How does a small protein grip a surface made mostly of polar and charged side chains? That was the problem posed by this site on an ATPase from Flavobacteriaceae, where acids, bases and threonines surround a few nonpolar patches. Water already suits such groups, so a binder has to replace the hydrogen bonds it displaces while covering what hydrophobic surface it can reach.

The target sequence was: MRLIRITLLLLLVSSIGFSQNNSFKTTIEVDGVCKMCKKRIEKACLKTKGVKFAVWNVKTHELNLIYNPKKVDLEAIKANIAAVGHDTNTLKAPEEVYVQLDACCKYRDPKVVEDHND

The starting binder was a nanobody: QVQLVESGGGLVQAGGSLRLSCAASRRTPGIRIMAWFRQAPGKEREFVAKITWLLGDTTYGDSVKGRFTISRDKGKNTVYLQMDSLKPEDTAVYYCAARVYLGDGIDPEEYDYWGQGTQVTVSS

Modelled complex:
């Protein structure tokens, strides 16, 4: 019946766990050329459960994201962006979606990109 | 128009190293991806490596992973391919390519701009 050297306290500390990261910040590249692309990209991101923040910069083509990694991963966010017609580094939007974009938004065409010269 | 000019090819013994450069025109930098492809005699053009221009994200073909390194210098509008531990199987014409949109970047038919190519020969 001796005293147990505070072993219980050490176990309780280890079982409390660490602070959970419910907020992950990242930046990815997303193709687009205009303000209409900005609205479409950001809407696709913000409709995704777990995405807290999405801002796409029309000049740099950077998408700044904040999301809860327990609810969604980055690949799912990229899939939703591709589903509305916009390419990311690792995922190309399906051709049948891309061709439905307005002509001024056809970012795969070098002439369209040059017309929106930054 | 984007114009691509490769340099740095040559003859090297197996196990050696080479560094390829590809300078892009400064006048129309709508480029989102730059890549290296290679073509050996009698073979189809093979993806080697790509880099995204803005954030510098890289992807490598399986046959070169761990031996080759792609990098870029945004100030010089130049992409590099450092090739280490070269093998005779690496002998090919190496092409620099660029395009104005993202995606996986492994299909040569999807690239808008190409250089003239530079020969790399790895002797036994």
């Amino acid at each position: 019946m001796r005293l147990i050297r505070i072993t219980l306290l050490l176990l309780l500390v280890s079982s409390i766990g660490f602070s959970q990261n419910n907020s992950f910040k990242t930046t990815i590249e997303v193709d687009g050329v205009c303000k209409m692309c900005k609205k479409r990209i950001e809407k696709a991101c913000l409709k995704t459960k777990g995405v807290k923040f999405a801002v796409w910069n029309v000049k740099t083509h950077e998408l700044n994201l904040i999301y809860n990694p327990k609810k969604v991963d980055l690949e799912a966010i990229k899939a939703n962006i591709a589903a509305v017609g916009h390419d990311t580094n690792t995922l190309k939007a399906p051709e049948e979606v891309y061709v439905q974009l307005d002509a001024c938004c056809k970012y795969r065409d070098p002439k369209v990109v040059e017309d929106h010269n930054d | 128009q984007v114009q691509l000019v490769e340099s740095g090819g040559g003859l090297v013994q197996a196990g050696g190293s080479l560094r390829l450069s590809c300078a892009a025109s400064r006048r129309t930098p709508g480029i989102r991806i730059m890549a290296w492809f290679r073509q050996a005699p009698g073979k189809e053009r093979e993806f080697v490596a790509k880099i995204t221009w803005l954030l510098g994200d890289t992807t490598y073909g399986d046959s070169v992973k761990g031996r080759f390194t792609i990098s870029r210098d945004k100030g010089k509008n130049t992409v590099y391919l450092q090739m280490d531990s070269l093998k005779p199987e690496d002998t090919a014409v190496y092409y620099c390519a660029a395009r104005v949109y993202l995606g996986d970047g492994i299909d040569p038919e999807e690239y808008d701009y190409w250089g003239q190519g530079t020969q790399v020969t790895v002797s036994s």

Every structure and every effect described here came from computation, not measurement. Residues are numbered sequentially along each chain, not by an antibody scheme. Each round made three swaps in the reference, the best binder so far, so no outcome could be assigned to one swap alone.

Round 1 introduced R32→Q, K50→H and L55→M into the starting design, and predicted affinity decreased sharply. In the reference, binder R32 had hydrogen-bonded to target H61, binder K50 to target N89, and binder L55 had lain along the target strand from T27 to E29. The variant could not be placed reliably. Its shorter polar side chains may have fallen short of their partners.

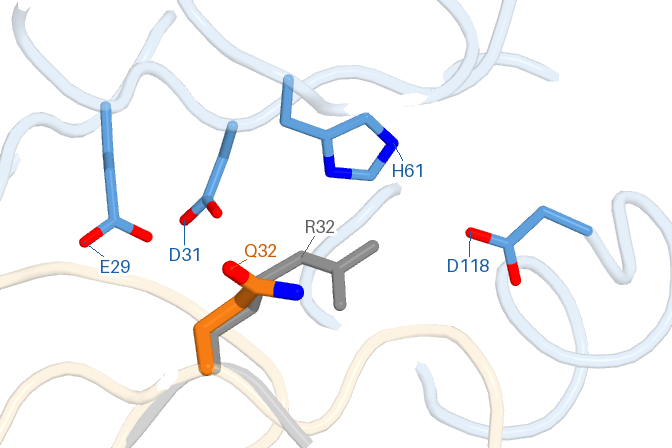
R32→Q overlaid on the reference pose, with the old side chain gray, the new one orange, and target E29, D31, H61 and D118 blue. In every panel, a dashed line is a polar contact in that particular model; the text counts only contacts that most of the models share.

With Y101→A, L102→Y and Y113→W, round 2 was expected to give a much weaker binder. In CDR3, Y101 had rested against target Y107 and R108, while L102 sat between target segments E29–D31 and D87–N89. No dependable pose emerged, but alanine would remove an aromatic surface, and tyrosine might crowd the leucine's space.

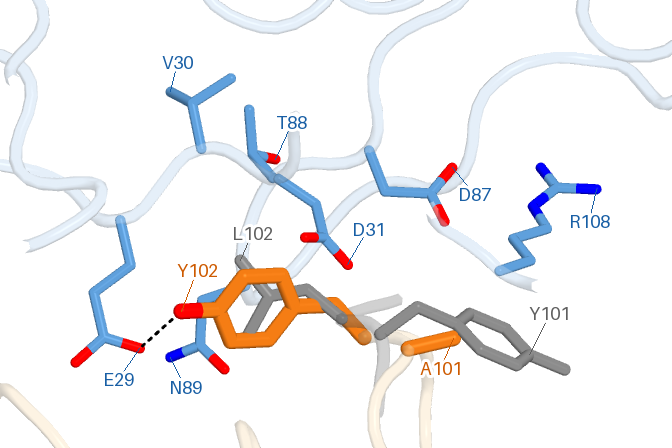
L102→Y and Y101→A near target E29–D31, D87–N89 and R108.

Round 3 combined D57→T, L102→V and Y113→I, and predicted affinity fell steeply. Taking the binder's D57 charge away from target E29 might have eased repulsion, but any benefit was outweighed. Valine is shorter than leucine and branches nearer the backbone, so it may have filled the same space poorly, although the binding geometry was uncertain.

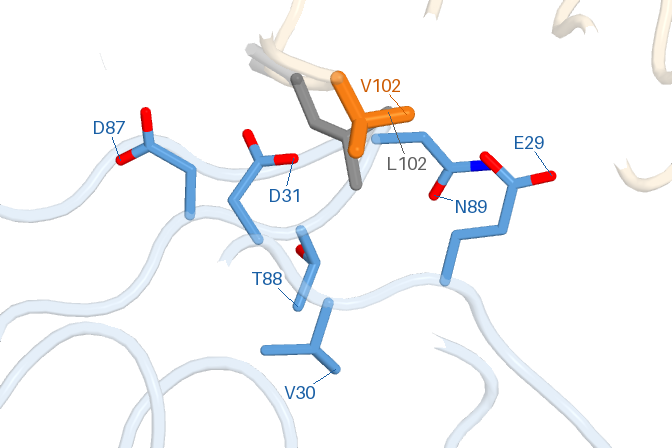
L102→V among target E29–D31 and D87–N89.

L55→G, G56→D and D112→H followed in round 4, giving an expected weaker binder. Glycine gave up the leucine's contact with the target strand, and binder D56 brought another negative charge near target E29. Binder K50 and T52 also lost touch with target N89. Since binder H112 still met target P110, the CDR2 swaps were the likelier cause.

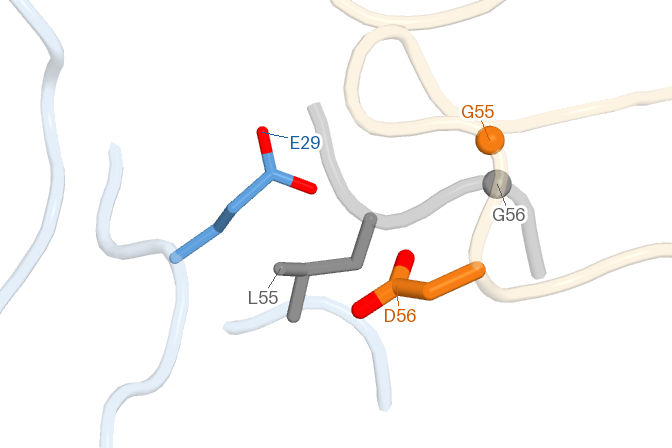
L55→G and G56→D beside target E29, with the old binder overlaid on the new pose.

Round 5 tried L55→K, Y101→Q and L102→N, with a large decrease in predicted affinity. Three side chains that had supplied broad packing became charged or more polar, and no trustworthy complex resulted. Asparagine is close to leucine in size, but burying its amide is costly without well-placed hydrogen-bond partners.

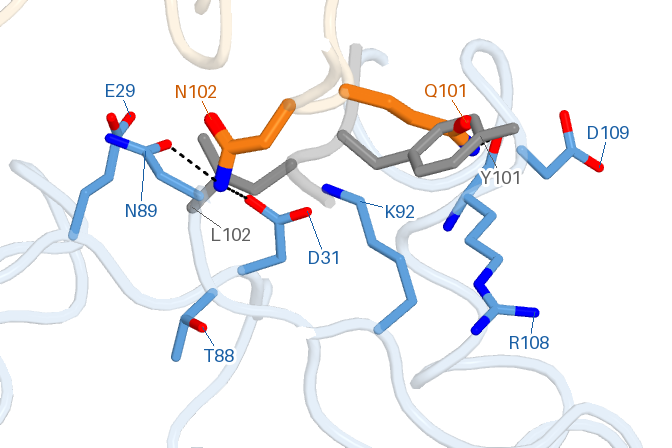
L102→N and Y101→Q near target E29, D31, T88, N89 and R108.

After R32→L, L102→R and D104→T in round 6, the binder was expected to be far weaker. Leucine could not reproduce the side-chain hydrogen bond from binder R32 to target H61. Arginine at 102 might seem a match for nearby target D31 and D87, yet it was perhaps too long or too costly to bury. The pose was too uncertain to tell.

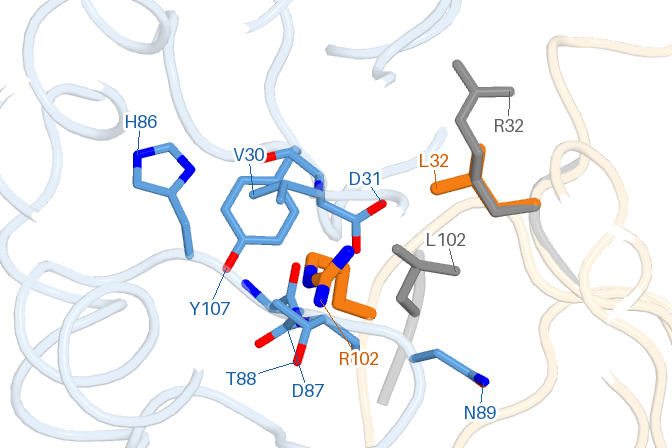
L102→R and R32→L overlaid on the reference pose, near target V30, D31, H86–N89 and Y107.

Round 7 brought P29→I, L54→S and D112→H, and predicted affinity increased. Binder L54 had leaned on target E29, T60 and E62, a polar setting for a leucine. Serine hydrogen-bonded to E62 and, through its backbone, to E29, which plausibly suited this acidic patch better. Binder I29 also reached target N117, binder L55 added contact with target E62, and binder H112 stayed against target P110. This variant became the reference.

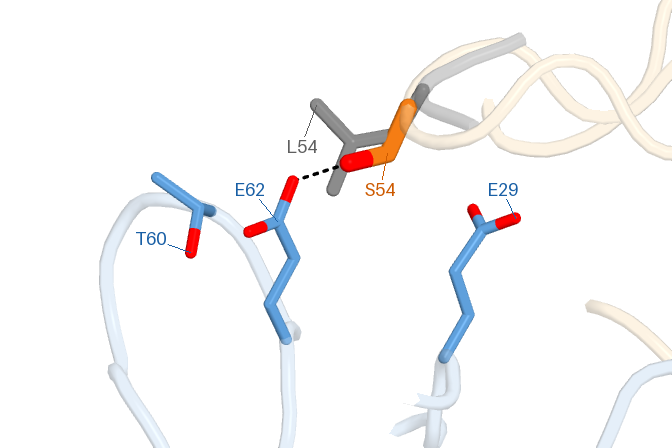
L54→S beside target E29, T60 and E62.

In round 8, G56→R, Y101→L and G103→Y lowered predicted affinity. Binder L101 still touched target Y107 and R108, while binder R56 found no lasting partner. Tyrosine at 103 spread over target D87 and T90–K92 but lost glycine's backbone hydrogen bond to target T88, and binder S54 lost its backbone bond to target E29. The added bulk apparently did not repay these losses.

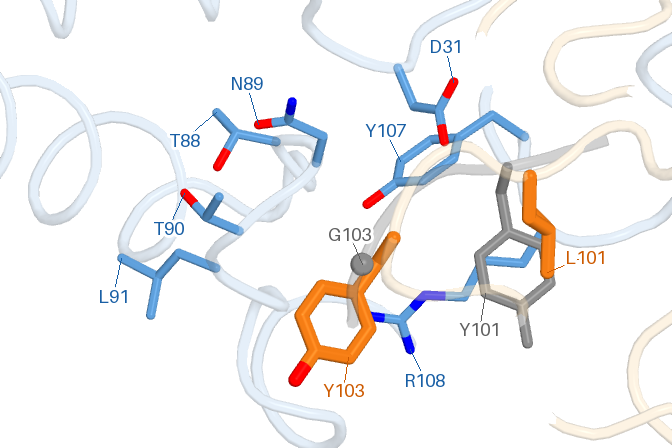
G103→Y and Y101→L near target D31, T88–L91, Y107 and R108.

Round 9 made I29→L, I33→F and G103→Q, and a much weaker binder was predicted. Binder Q103 hydrogen-bonded to target K92, but the backbone bond to target T88 disappeared, as did the salt bridge from binder E110 to K92. The glutamine may have displaced a better partner. Neither new CDR1 residue made substantial contact.

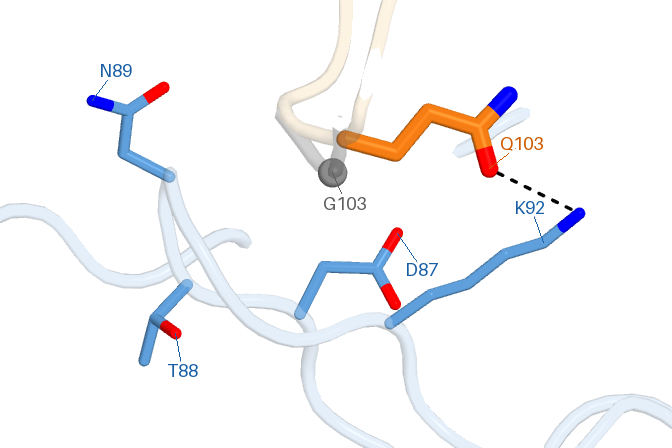
G103→Q with target D87, T88, N89 and K92.

The swaps in round 10 were R32→Y, Y101→R and L102→V, and predicted affinity dropped greatly. Binder R101 formed salt bridges with target D31 and D87 but also approached the positive target R108. Binder V102 kept much of the leucine's footprint, whereas Y32 traded target T60 and H61 for E29 and N89, and binder T52 lost its hydrogen bond to target E29. Repulsion and rearrangement may have outweighed the new charge pairs.

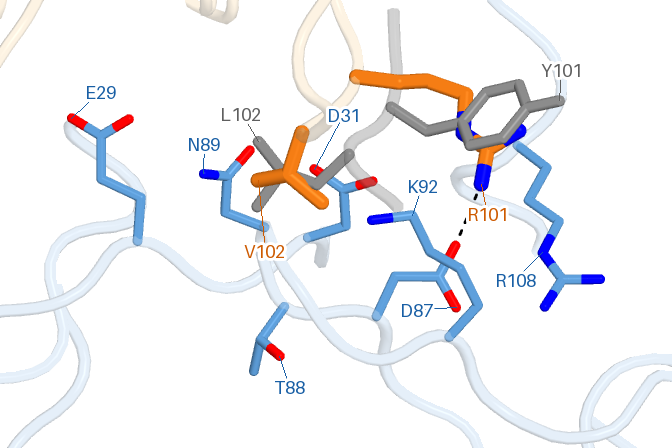
L102→V and Y101→R among target E29, D31, D87–N89 and R108.

Round 11 tested L55→H, D57→G and G103→A, which were expected to weaken binding greatly. Histidine hydrogen-bonded to target N89 instead of covering the strand, and binder G57 made no stable contact. Alanine touched target D87 and K92 without keeping the backbone bond to T88. Binder T52 also lost its bond to target E29, suggesting that CDR2's hold had loosened.

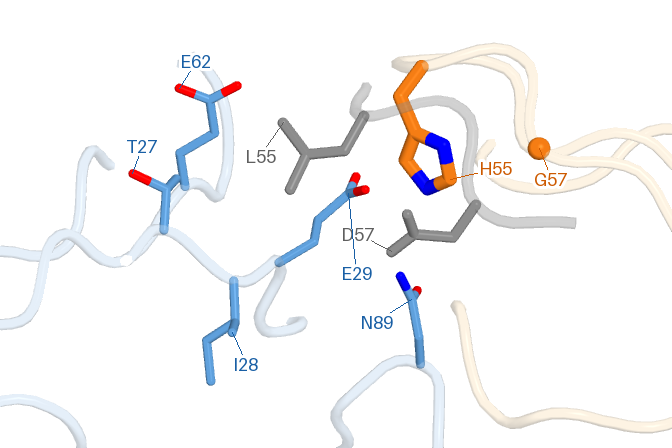
L55→H and D57→G near target T27–E29, E62 and N89.

For L55→F, Y101→D and G103→Y in round 12, the decrease in predicted affinity was large. No convincing pose was found. Phenylalanine preserved hydrophobicity but perhaps not the leucine's fit against the target strand, while aspartate replaced the ring that had covered target Y107 and R108 with a short, charged group.

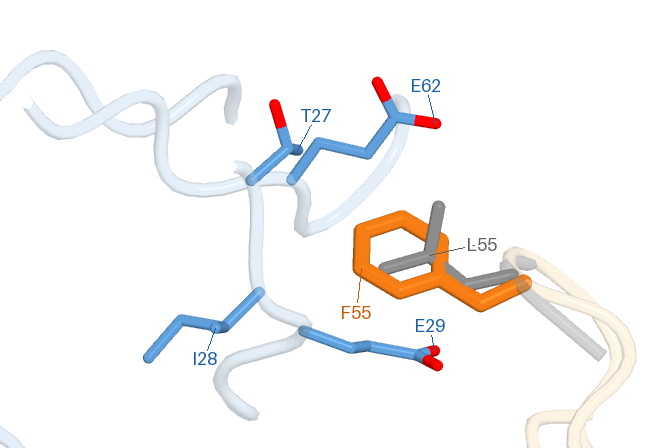
L55→F against target T27, I28, E29 and E62.

Round 13 carried T52→N, G56→F and Y101→G, and the result was expected to bind far more weakly. Binder T52 had hydrogen-bonded to target E29, which binder G56 only grazed. Glycine at 101 removed the tyrosine's packing surface and may have made CDR3 floppier, though the variant's placement was too doubtful to confirm this.

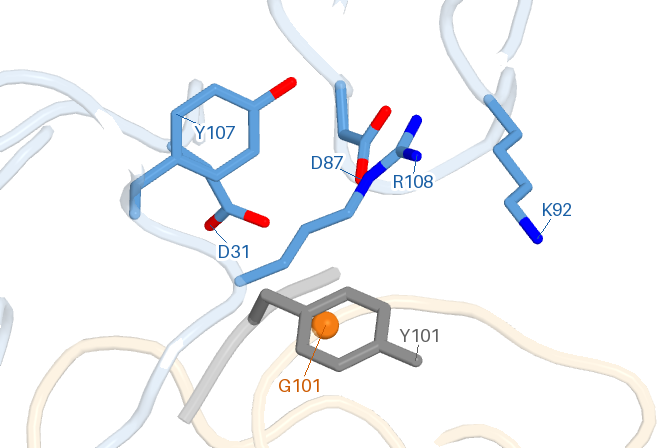
Y101→G near target D31, D87, K92, Y107 and R108.

I29→V, S54→Y and Y113→D came in round 14, and predicted affinity decreased. Binder V29 kept contact with target N117. Tyrosine at 54 still touched target E29 but lost serine's hydrogen bonds to it and to target E62, consistent with a preference for a small polar residue. Binder positions 112 and 113 also lost contact with target P110.

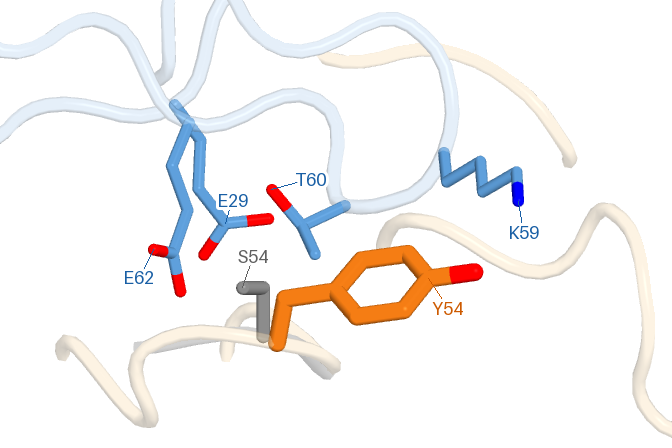
S54→Y beside target E29, K59, T60 and E62.

Round 15 applied S54→K, L55→Q and Y101→N, yielding a far weaker binder by prediction. Despite the acids nearby, lysine formed no salt bridge and bonded to the backbone of target T60. Glutamine bonded to the backbone of target T27 but covered less of the strand, and asparagine touched target R108 without reaching Y107. The new hydrogen bonds seemed a poor exchange for the lost packing.

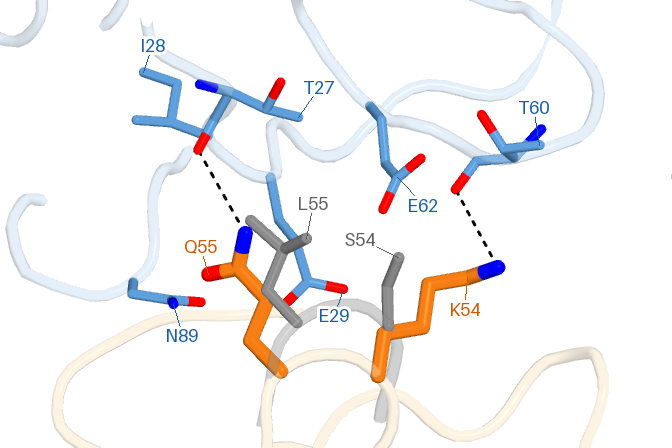
L55→Q and S54→K near target T27–E29, T60, E62 and N89.

With R32→Y, L55→N and H112→W in round 16, predicted affinity decreased steeply. The replaced residues had engaged, respectively, target T60 and H61, the T27–E29 strand, and P110. Without a reliable pose the cause stayed open, but every variant so far that replaced binder R32 or L55 had fared worse.

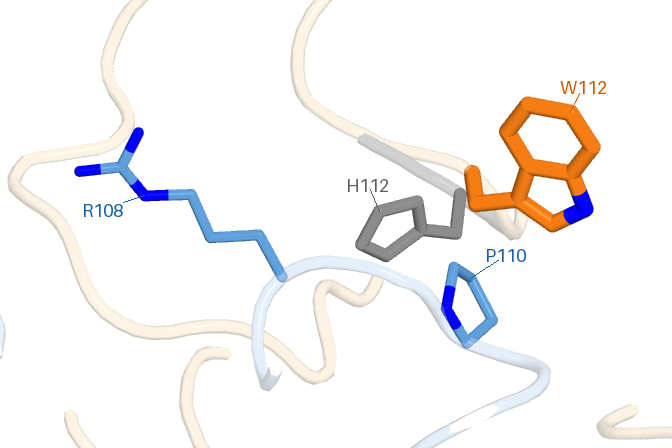
H112→W overlaid on the reference pose, beside target R108 and P110.

Round 17 combined G30→K, G56→F and D104→T, and the variant was expected to be a stronger binder. Binder D104 had only brushed target N89, whereas threonine settled against target T90, L91 and K92, perhaps because a neutral side chain was easier to bury. Binder K30 lay against target V113 and N117, and binder F56 had no consistent partner. The gain came despite lost contacts, including the hydrogen bonds from binder K50 to target N89 and binder G103 to target T88. Two of these swaps had appeared in poorer variants, showing how companions can obscure a swap's worth. All three entered the new reference.

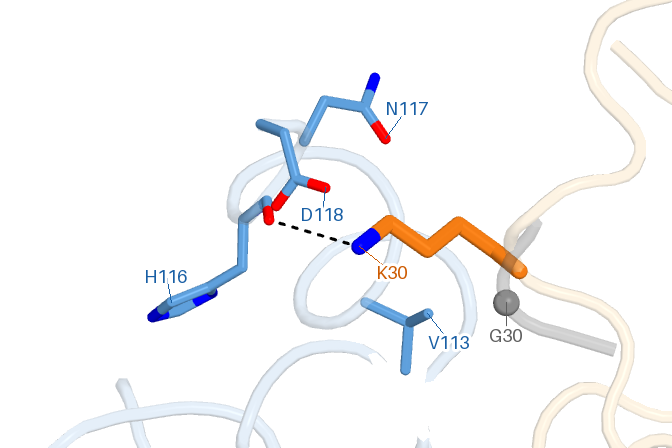
G30→K near target V113, H116, N117 and D118.

In round 18, K30→G, Y111→F and H112→N increased predicted affinity. The restored glycine only skimmed target V113 and D118, binder F111 made no persistent contact, and binder N112 rested on target P110 as histidine had. Binder Y113 lost a hydrogen bond to target E114. These contacts did not explain the gain, but the variant became the reference.

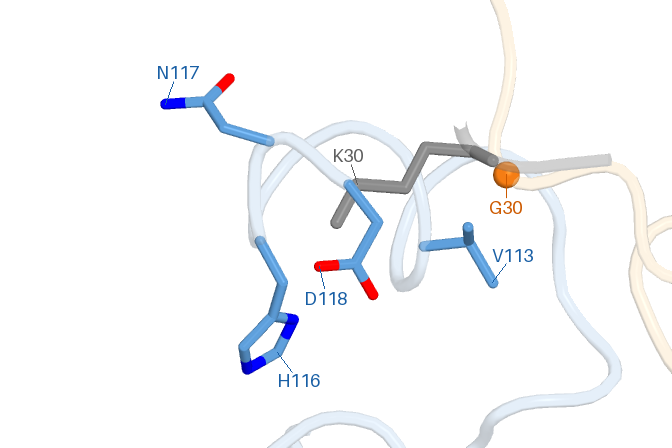
K30→G near target V113, H116, N117 and D118.

The round 18 design was the best overall and was expected to be a much stronger binder than the start. It had a confidently modelled interface and carried P29→I, L54→S, G56→F, D104→T, Y111→F and D112→N.

Its sequence was: QVQLVESGGGLVQAGGSLRLSCAASRRTIGIRIMAWFRQAPGKEREFVAKITWSLFDTTYGDSVKGRFTISRDKGKNTVYLQMDSLKPEDTAVYYCAARVYLGTGIDPEEFNYWGQGTQVTVSS

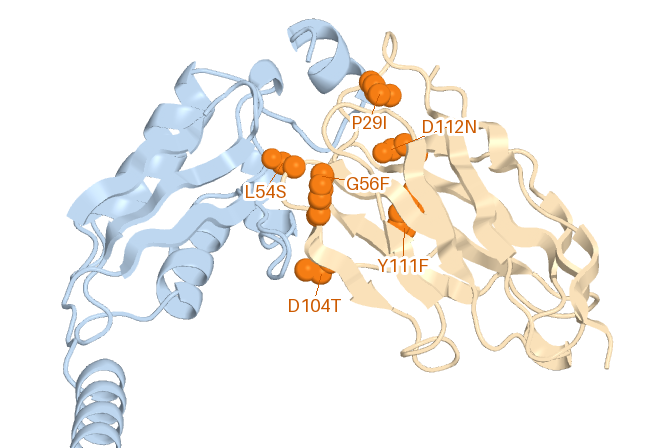
The final complex, with the target pale blue, the binder pale orange, and side chains that differ from the start as orange spheres.

The predictions favored a few hydrophobic side chains surrounded by polar contacts. Binder L55 covered the target's T27–E29 strand, binder L102 fitted between target E29–D31 and T88–N89, and binder Y101 lay against target Y107 and R108. Every variant replacing one of them did worse, though always alongside other swaps. Around target E29 and E62, the preference was for small hydrogen-bonding residues, binder T52 and S54. The best design also kept binder R32 at target T60 and H61, binder T104 against target T90–K92, and binder E110 paired with target K92. Binder V100 and N112 covered target P110, a contact that aspartate and histidine at 112 could also make.

The predictions argued against polar or differently shaped replacements for the two leucines, bulk at binder position 54, and any side chain in place of binder G103. They also gave little reward to new salt bridges or hydrogen bonds that came at the expense of the central packing.